Nanobody substitutions against the KH-like domain of Der

The target is the KH-like domain of the GTPase Der from Bacillus thuringiensis: IRIQTNVLNDVIMDAVAMNPTPTHNGSRLKIFYATQVAVKPPTFVVFVNDPELLHFSYERFLKNRLRESFGFVGTPIHIIARARD

The starting binder is a nanobody, numbered sequentially along its chain: QVQLVESGGALVQPGGSLRLSCAASGFTVRDYTMRWYRQAPGKEREWVAAIIRYTDITTYEDSVKGRFTISRDDARNTVYLQMNSLKPEDTAVYYCAAYAAKKIYDADELLKKFHWGQGTQVTVSS

Computed backbone of the complex, before any changes:
């Protein structure tokens, strides 16, 4: 149920390799780090350069990759984008 | 000190099978997420499959799902890519890669931080 942070980050890295992060107005979304902050429902914080760049369609893509990789099929998943200071 | 050596590439007919090997030295493959990439002539290197460190979790690019299987043999410190139902579009140089960082970078920076093998040529042709 709780995913190790190293494993989570590897899965997200490979998702980005499969489907590159979006750009908007010359800025590309960068995902620096992710961690799981809750288990019911599974909730993940992704630390990014700009949370506004995490478009709904890319968020959905990430959720689907997490479901497939960790067996959360049919489970609501929450992703929260946070900027790094 | 870190070295990855791919082998097993060959010329095969469409529908055929190959098993690629990636022998690692200088590190323990289970401690790293191990990956296969491929590069067709005139194209950029593309991600194919991964096996996640410390786990048996595998992930695949959509076009190879159901046909390719990545696996790890801890005793031999070796990663494999079993390729079935090969198609002409699978023709490429296949590269083994290792990476185990705590941070996620954009795609361009990530590839610079990987340890790469020399590649092995797979050709699927009649």
């Amino acid at each position: 149920i709780r995913i190790q942070t190293n494993v989570l980050n590897d899965v997200i890295m490979d998702a980005v390799a499969m489907n590159p992060t979006p750009t908007h107005n010359g800025s590309r979304l960068k995902i620096f780090y992710a961690t799981q902050v809750a288990v019911k429902p599974p909730t993940f914080v992704v630390f990014v350069n700009d949370p506004e760049l995490l478009h709904f369609s890319y968020e959905r893509f990430l959720k689907n990759r997490l479901r497939e990789s960790f067996g959360f099929v049919g489970t609501p998943i929450h992703i929260i984008a946070r900027a790094r200071d | 000190q870190v070295q990855l050596v791919e082998s097993g590439g060959a010329l095969v007919q469409p529908g055929g099978s190959l098993r690629l090997s990636c022998a690692a030295s200088g590190f323990t493959v289970r401690d790293y997420t191990m990956r296969w990439y491929r590069q067709a002539p005139g194209k950029e290197r593309e991600w194919v499959a991964a096996i996640i460190r410390y786990t048996d979790i595998t992930t695949y690019e959509d076009s190879v799902k159901g046909r390719f299987t990545i696996s790890r043999d801890d005793a031999r410190n070796t990663v494999y890519l079993q390729m079935n139902s090969l198609k002409p579009e699978d023709t490429a140089v296949y590269y083994c890669a290792a990476y185990a960082a705590k941070k996620i970078y954009d795609a361009d920076e990530l590839l610079k931080k990987f340890h790469w093998g020399q590649g092995t040529q797979v050709t699927v042709s009649s």

All structures here are computed rather than measured, as is every judgment that a change raises, lowers or preserves binding.

With K103F in place, the binder is predicted to outperform the starting design. Lys103, in CDR3, sits near the like charge of target Arg84, whereas Phe103 rests against target Tyr33. In this background, either the relief of repulsion or the aromatic contact may help. The candidate becomes the parent, the best design so far and the one that receives the next substitutions.

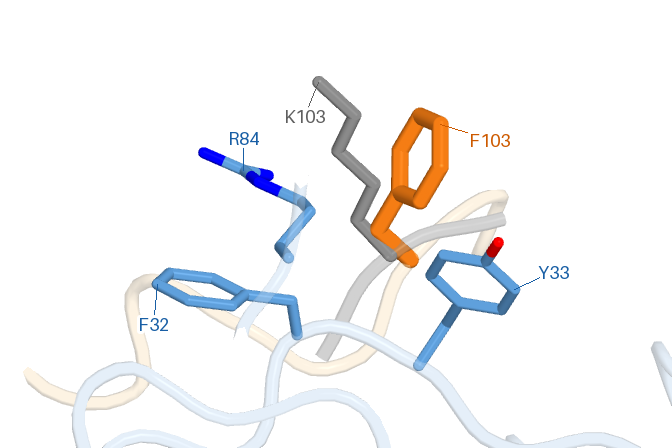
K103F beside target Phe32, Tyr33 and Arg84, with the old side chain gray, the new one orange and target residues blue. Each close-up shows one of several predicted models, with close polar atoms joined by dashes; only those that persist from model to model count as bonds in the text.

T33S/Y54N/Y99S/K113Y makes predicted binding slightly stronger. In CDR1, Ser33 keeps the threonine's hydrogen bond to target Asp10 but not its packing. In CDR2, Asn54 gives up a faint touch on target Asn6. In CDR3, Ser99 loses the tyrosine's contact with target Met13, which binder Phe114 now meets, and position 113 has no lasting contact before or after. These contacts do not explain the small gain, and no single substitution can be credited. All four are carried forward.

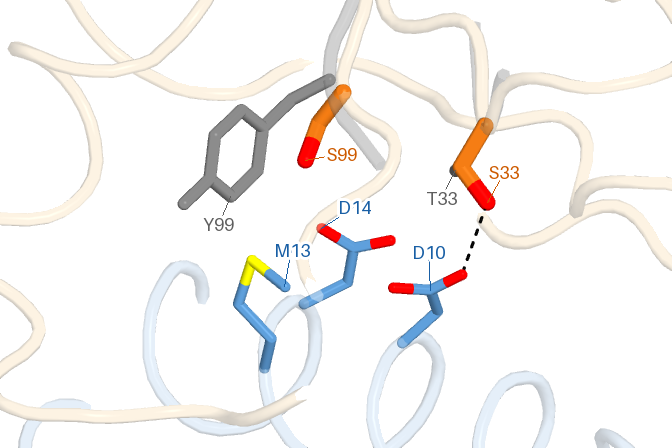
T33S and Y99S with target Asp10, Met13 and Asp14.

Relative to the parent, I52V makes the modelled interaction much weaker. Ile52 in CDR2 lies across Val7, Asp10 and Val11 on a target helix. Valine, one carbon shorter, no longer reaches Val11, and target Asp10 also loses its hydrogen bond with binder Ser33 and its salt bridge with binder Arg35. The longer side chain probably helps seat these polar neighbours, and Ile52 stays.

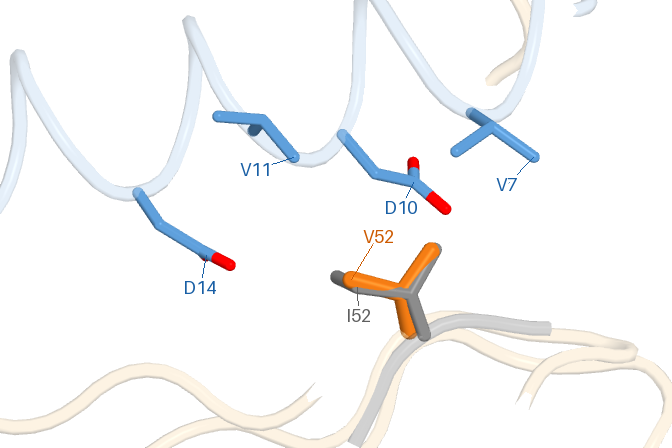
I52V with target Val7, Asp10, Val11 and Asp14.

The candidate T58K/K102G/I104D/Y105L is a predicted regression from the parent. Ile104 in CDR3 fills a largely hydrophobic patch formed by target Asn9, Ile12, Met13, Ile31, Phe32 and Tyr33. Asp104 keeps only Phe32 and forms a salt bridge with target Arg84, while binder Leu105 takes over the patch. Neither Lys58 in CDR2 nor Gly102 in CDR3 holds a contact. Losing the isoleucine is a plausible cause, though not isolated here, and the set is dropped.

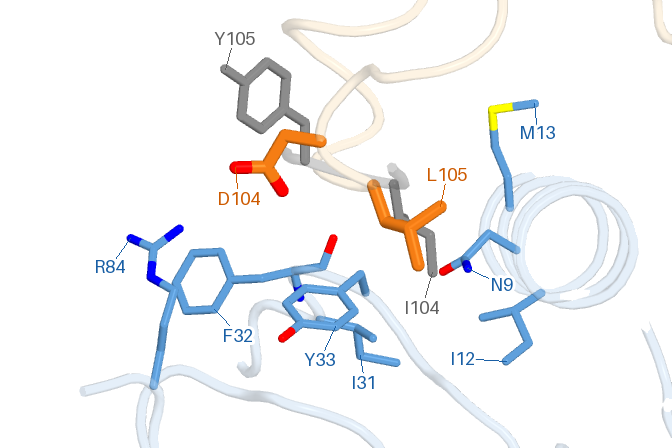
I104D and Y105L with target Ile12, Met13, Ile31, Phe32, Tyr33 and Arg84.

For F103K, the computed verdict is greatly improved binding. The restored lysine gives up the ring's contact with target Tyr33 and only brushes target Met13 and Phe32. Elsewhere, binder Ser33 gains packing against target Asp10, and binder Tyr105 meets Met13 as binder Leu110 leaves it. The contacts do not readily explain why undoing an earlier gain helps so much, but the preference at 103 may depend on the four substitutions adopted in between. This candidate becomes the parent.

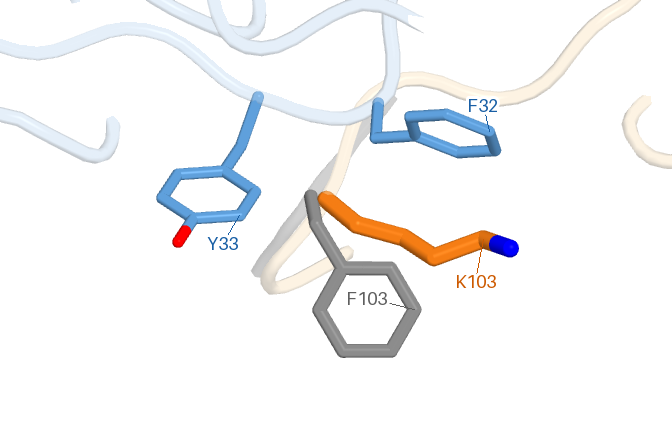
F103K with target Phe32 and Tyr33.

With I104D alone, the binder is predicted to fall far below the parent. Ile104 covers the hydrophobic patch and makes a backbone hydrogen bond with Phe32 in a target strand. Aspartate loses that bond and merely grazes target Ile31 and Phe32. A short, charged side chain is costly to bury among nonpolar groups, which likely accounts for the loss. The parent is unchanged.

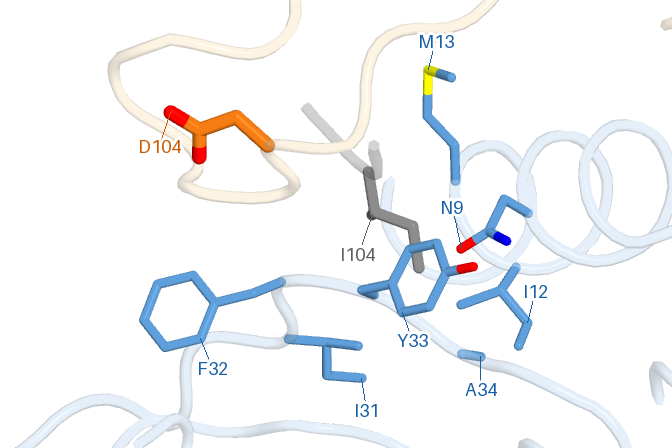
I104D with target Asn9, Ile12, Met13 and Ile31 through Ala34.

K103F/I104S/Y105I/Y113K makes expected binding much weaker. Binder Ser104 scarcely reaches target Phe32, and binder Ile105 takes over both the patch and the backbone bond. Binder Phe103 lies against target Thr5 and Tyr33, while position 113 stays off the target. A neighbour filling the patch may be a poor replacement for Ile104, although the four effects cannot be separated. None is kept.

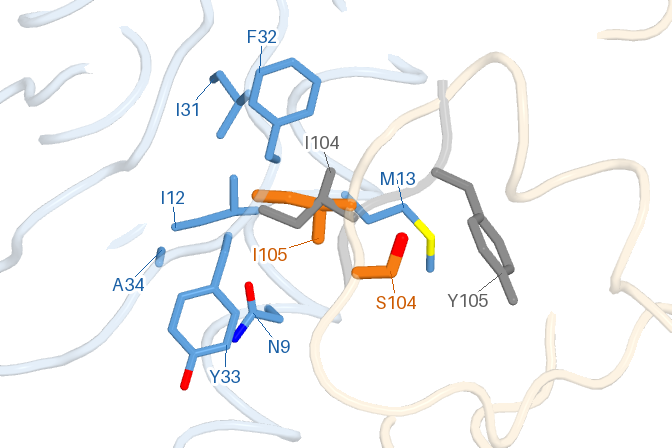
Y105I and I104S with target Asn9, Ile12, Met13 and Ile31 through Ala34.

Compared with the parent, Y105L makes the predicted interaction neither stronger nor weaker. Leucine leans on target Met13 just as tyrosine does, which suggests that this CDR3 contact needs nonpolar bulk more than a ring or a hydroxyl. The parent keeps Tyr105.

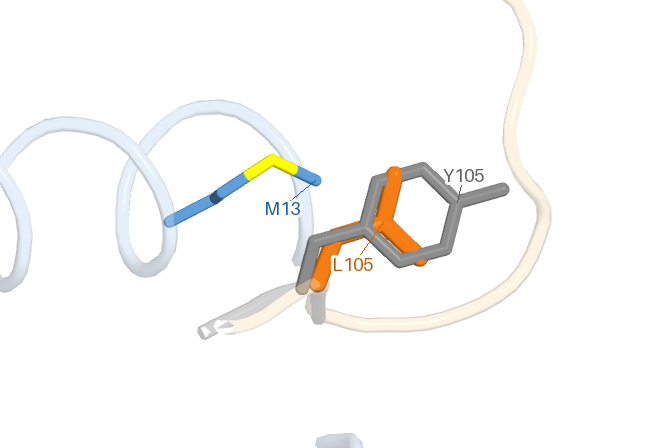
Y105L with target Met13.

A100K/I104S/Y105L/Y113K comes out as a large computed regression. Binder Ser104 hydrogen-bonds to the backbone of target Asn9 but loses the isoleucine's packing, and this time binder Leu105 only skims target Ile31 and Phe32. Neither new CDR3 lysine engages the target. Since Y105L is tolerated alone, the vacated patch is a likely cause, though the lysines may contribute. The candidate is set aside.

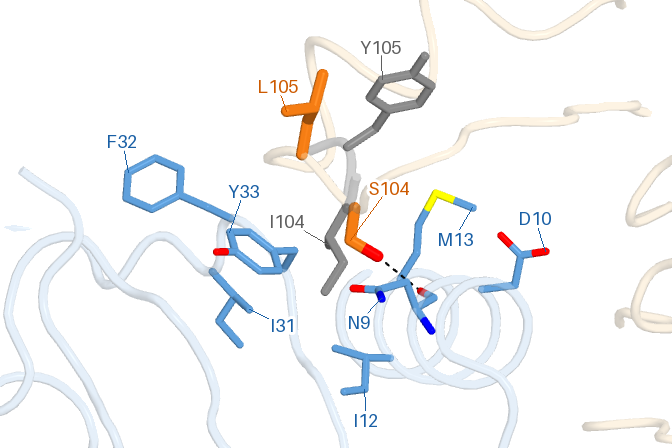
I104S and Y105L with target Asn9, Asp10, Ile12, Met13 and Ile31 through Tyr33.

The predicted verdict on S33T/A101P/K103G/Y113K is much worse binding. Pro101 in CDR3 gains packing against target Met13, binder Gly103 hardly touches that residue, and position 113 remains uninvolved. The binder shifts on the target, so that its Thr33 and Arg35 no longer bond to target Asp10. Proline and glycine both alter backbone flexibility and may reshape CDR3, but no one substitution can be blamed. The parent stands.

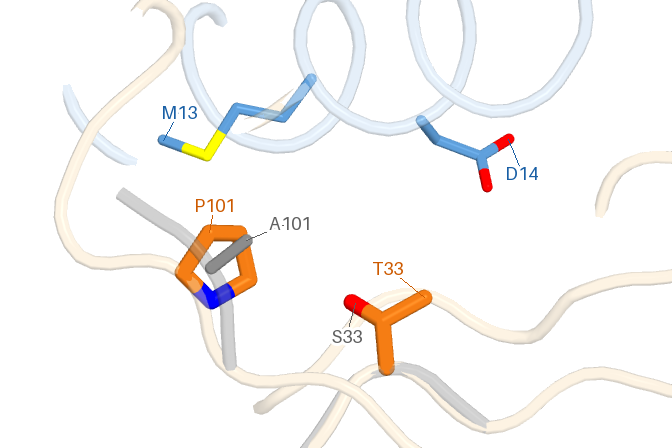
S33T and A101P with target Met13 and Asp14, the old binder laid onto the new pose.

Carrying F114D, the binder is expected to underperform the parent by a wide margin. Phe114 in CDR3 rests on target Met13, a good partner for an aromatic ring, whereas aspartate finds no stable partner. The pose moves, and binder Ser33 and Arg35 lose their bonds to target Asp10. The ring probably supports the loop or the binder's orientation as well as making its own contact, and it is retained.

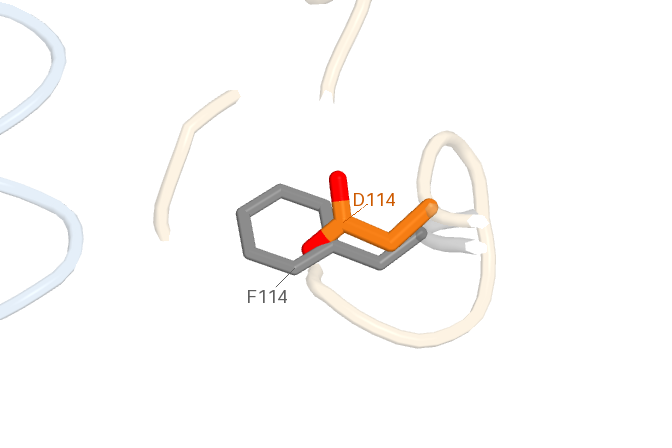
F114D with the old binder laid onto the new pose and no target residue close enough to be drawn.

R30N/I104D/Y105L/D108K makes modelled binding much weaker. Binder Asp104 keeps the backbone bond to target Phe32 and forms a salt bridge with target Lys30, while binder Leu105 covers most of the patch. Positions 30 in CDR1 and 108 in CDR3 have no persistent contact before or after. Binder Arg35 again loses target Asp10. The new contacts apparently cannot offset the losses, in line with I104D alone, and the set is discarded.

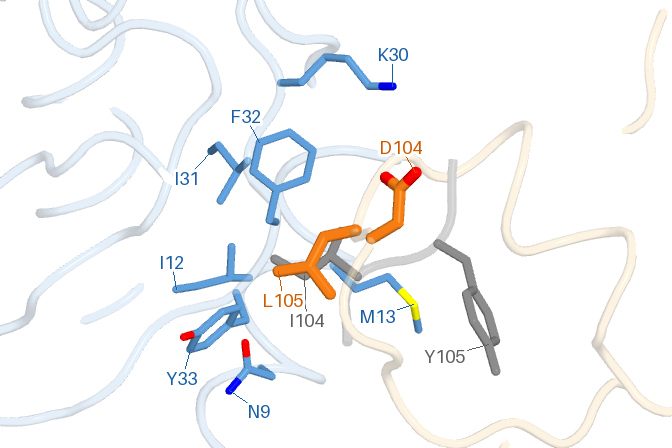
I104D and Y105L with target Asn9, Ile12, Met13 and Lys30 through Tyr33, the old binder laid onto the new pose.

Relative to the parent, S33R weakens the predicted interaction sharply. In place of the serine's hydrogen bond, arginine forms a salt bridge with target Asp10 and reaches target Met13. However, binder Arg35 loses its own bridge to Asp10, and both it and binder Trp47 lose packing against target Asp14. A second long, positive side chain seems to crowd a site that Arg35 already serves. Ser33 stays.

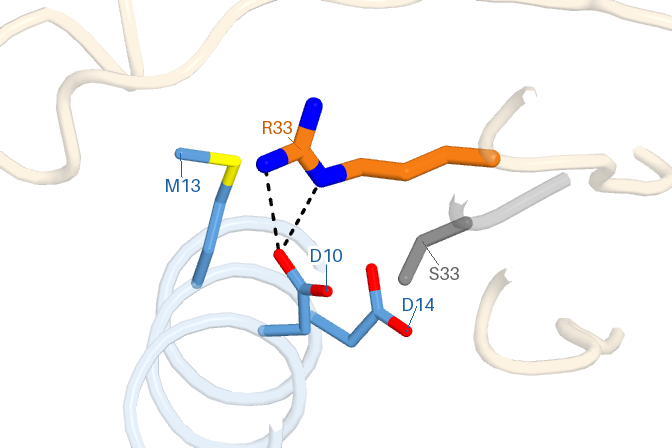
S33R with target Asp10, Met13 and Asp14.

D106K registers as a predicted step down from the parent. Asp106 in CDR3 forms a salt bridge with target Lys30, and lysine puts a like charge there instead. Binder Ile104 also loses touch with target Ile31. Repulsion beside the hydrophobic patch is the simplest reading, and the substitution is not adopted.

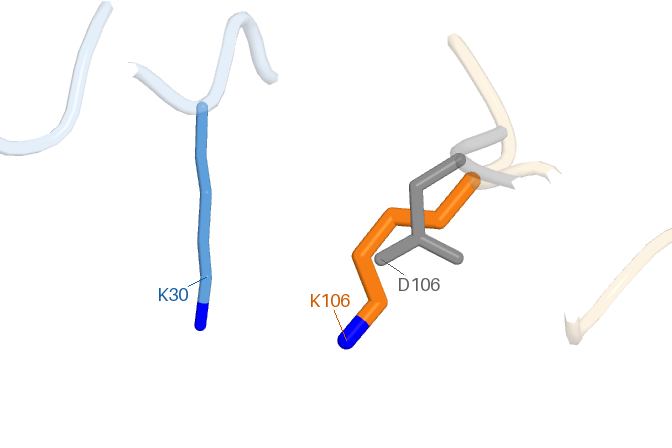
D106K with target Lys30.

For S33T, the computed verdict is that binding holds steady. Both residues hydrogen-bond to target Asp10 and sit against it, so either small hydroxyl side chain appears to serve. The salt bridges from binder Asp62 to target Arg65 and from binder Asp106 to target Lys30 disappear at no evident net cost, hinting that D106K suffers from more than a missing bridge. The parent keeps serine.

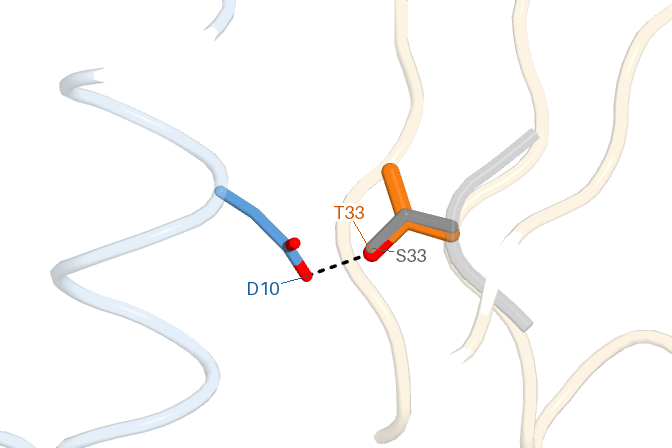
S33T with target Asp10.

With I57V/K102G/K103F/I104D in place, the binder is predicted to do far worse than the parent. Binder Asp104 leaves the target, and binder Phe103 covers much of the patch. Val57 in CDR2 keeps target Phe70 and adds target Ser69, while binder Gly102 only grazes target Met13. I104D is very damaging alone and could account for the result, with a neighbour once more failing to rescue it. Nothing is carried forward.

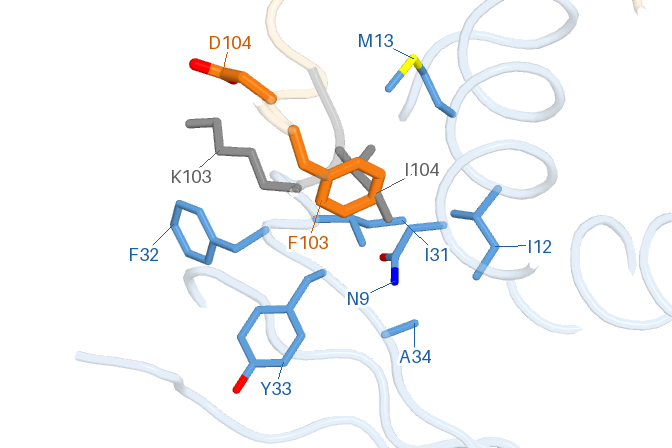
K103F and I104D with target Asn9, Ile12, Met13 and Ile31 through Ala34.

T59N makes predicted binding much weaker. Thr59 in CDR2 lightly touches target Arg65 and Ser69, and asparagine is just as marginal against target Val11, Asp14 and Ser69. These direct contacts do not explain so large a loss. The effect may be indirect, since binder Arg35 loses its bridge to target Asp10 and binder Tyr60 its backbone hydrogen bond to target Arg65. Thr59 stays.

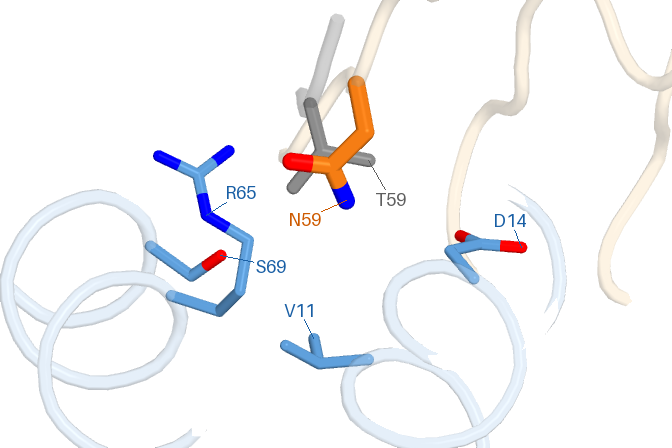
T59N with target Val11, Asp14, Arg65 and Ser69.

The best design overall is the parent produced by F103K, which is predicted to bind far better than the start. With Lys103 restored, it differs from the start only by T33S/Y54N/Y99S/K113Y. Reverting Ser33 makes little difference, and the other three are never changed alone, so the source of the gain is unresolved.

Its sequence is: QVQLVESGGALVQPGGSLRLSCAASGFTVRDYSMRWYRQAPGKEREWVAAIIRNTDITTYEDSVKGRFTISRDDARNTVYLQMNSLKPEDTAVYYCAASAAKKIYDADELLKYFHWGQGTQVTVSS

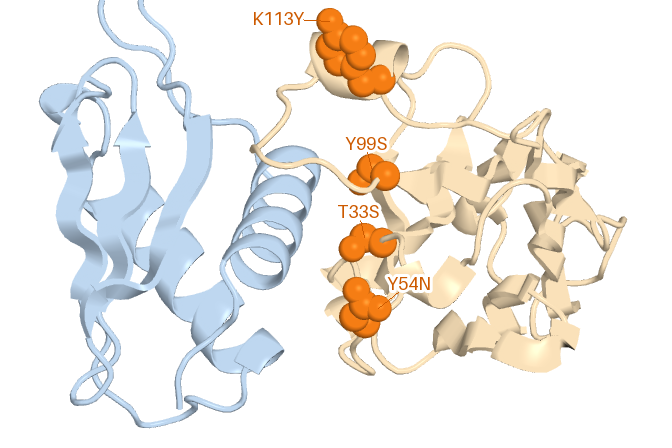
The whole final complex, with the target pale blue, the binder pale orange and the side chains that differ from the start as orange spheres.

Against this target, the predictions favor a hydrophobic anchor at binder position 104, where isoleucine fills the patch around target Ile12, Met13, Ile31 and Phe32 and pairs its backbone with the strand. They also favor nonpolar cover for target Met13, from phenylalanine at 114 and tyrosine or leucine at 105. Along the target helix, they favor isoleucine at 52, serine or threonine at 33, and binder Arg35 bridging target Asp10 and Asp14; the bridge to Asp10 is lost in most of the largest setbacks. Binder Trp47 and Arg53 also contact this helix but are untested.

The changes predicted to be worth avoiding are aspartate or serine at 104, even when a neighbour fills the patch, along with aspartate at 114, valine at 52, arginine at 33, asparagine at 59 and a positive charge at 106 facing target Lys30. Position 103 appears to depend on its background, with lysine favored over phenylalanine in the final one.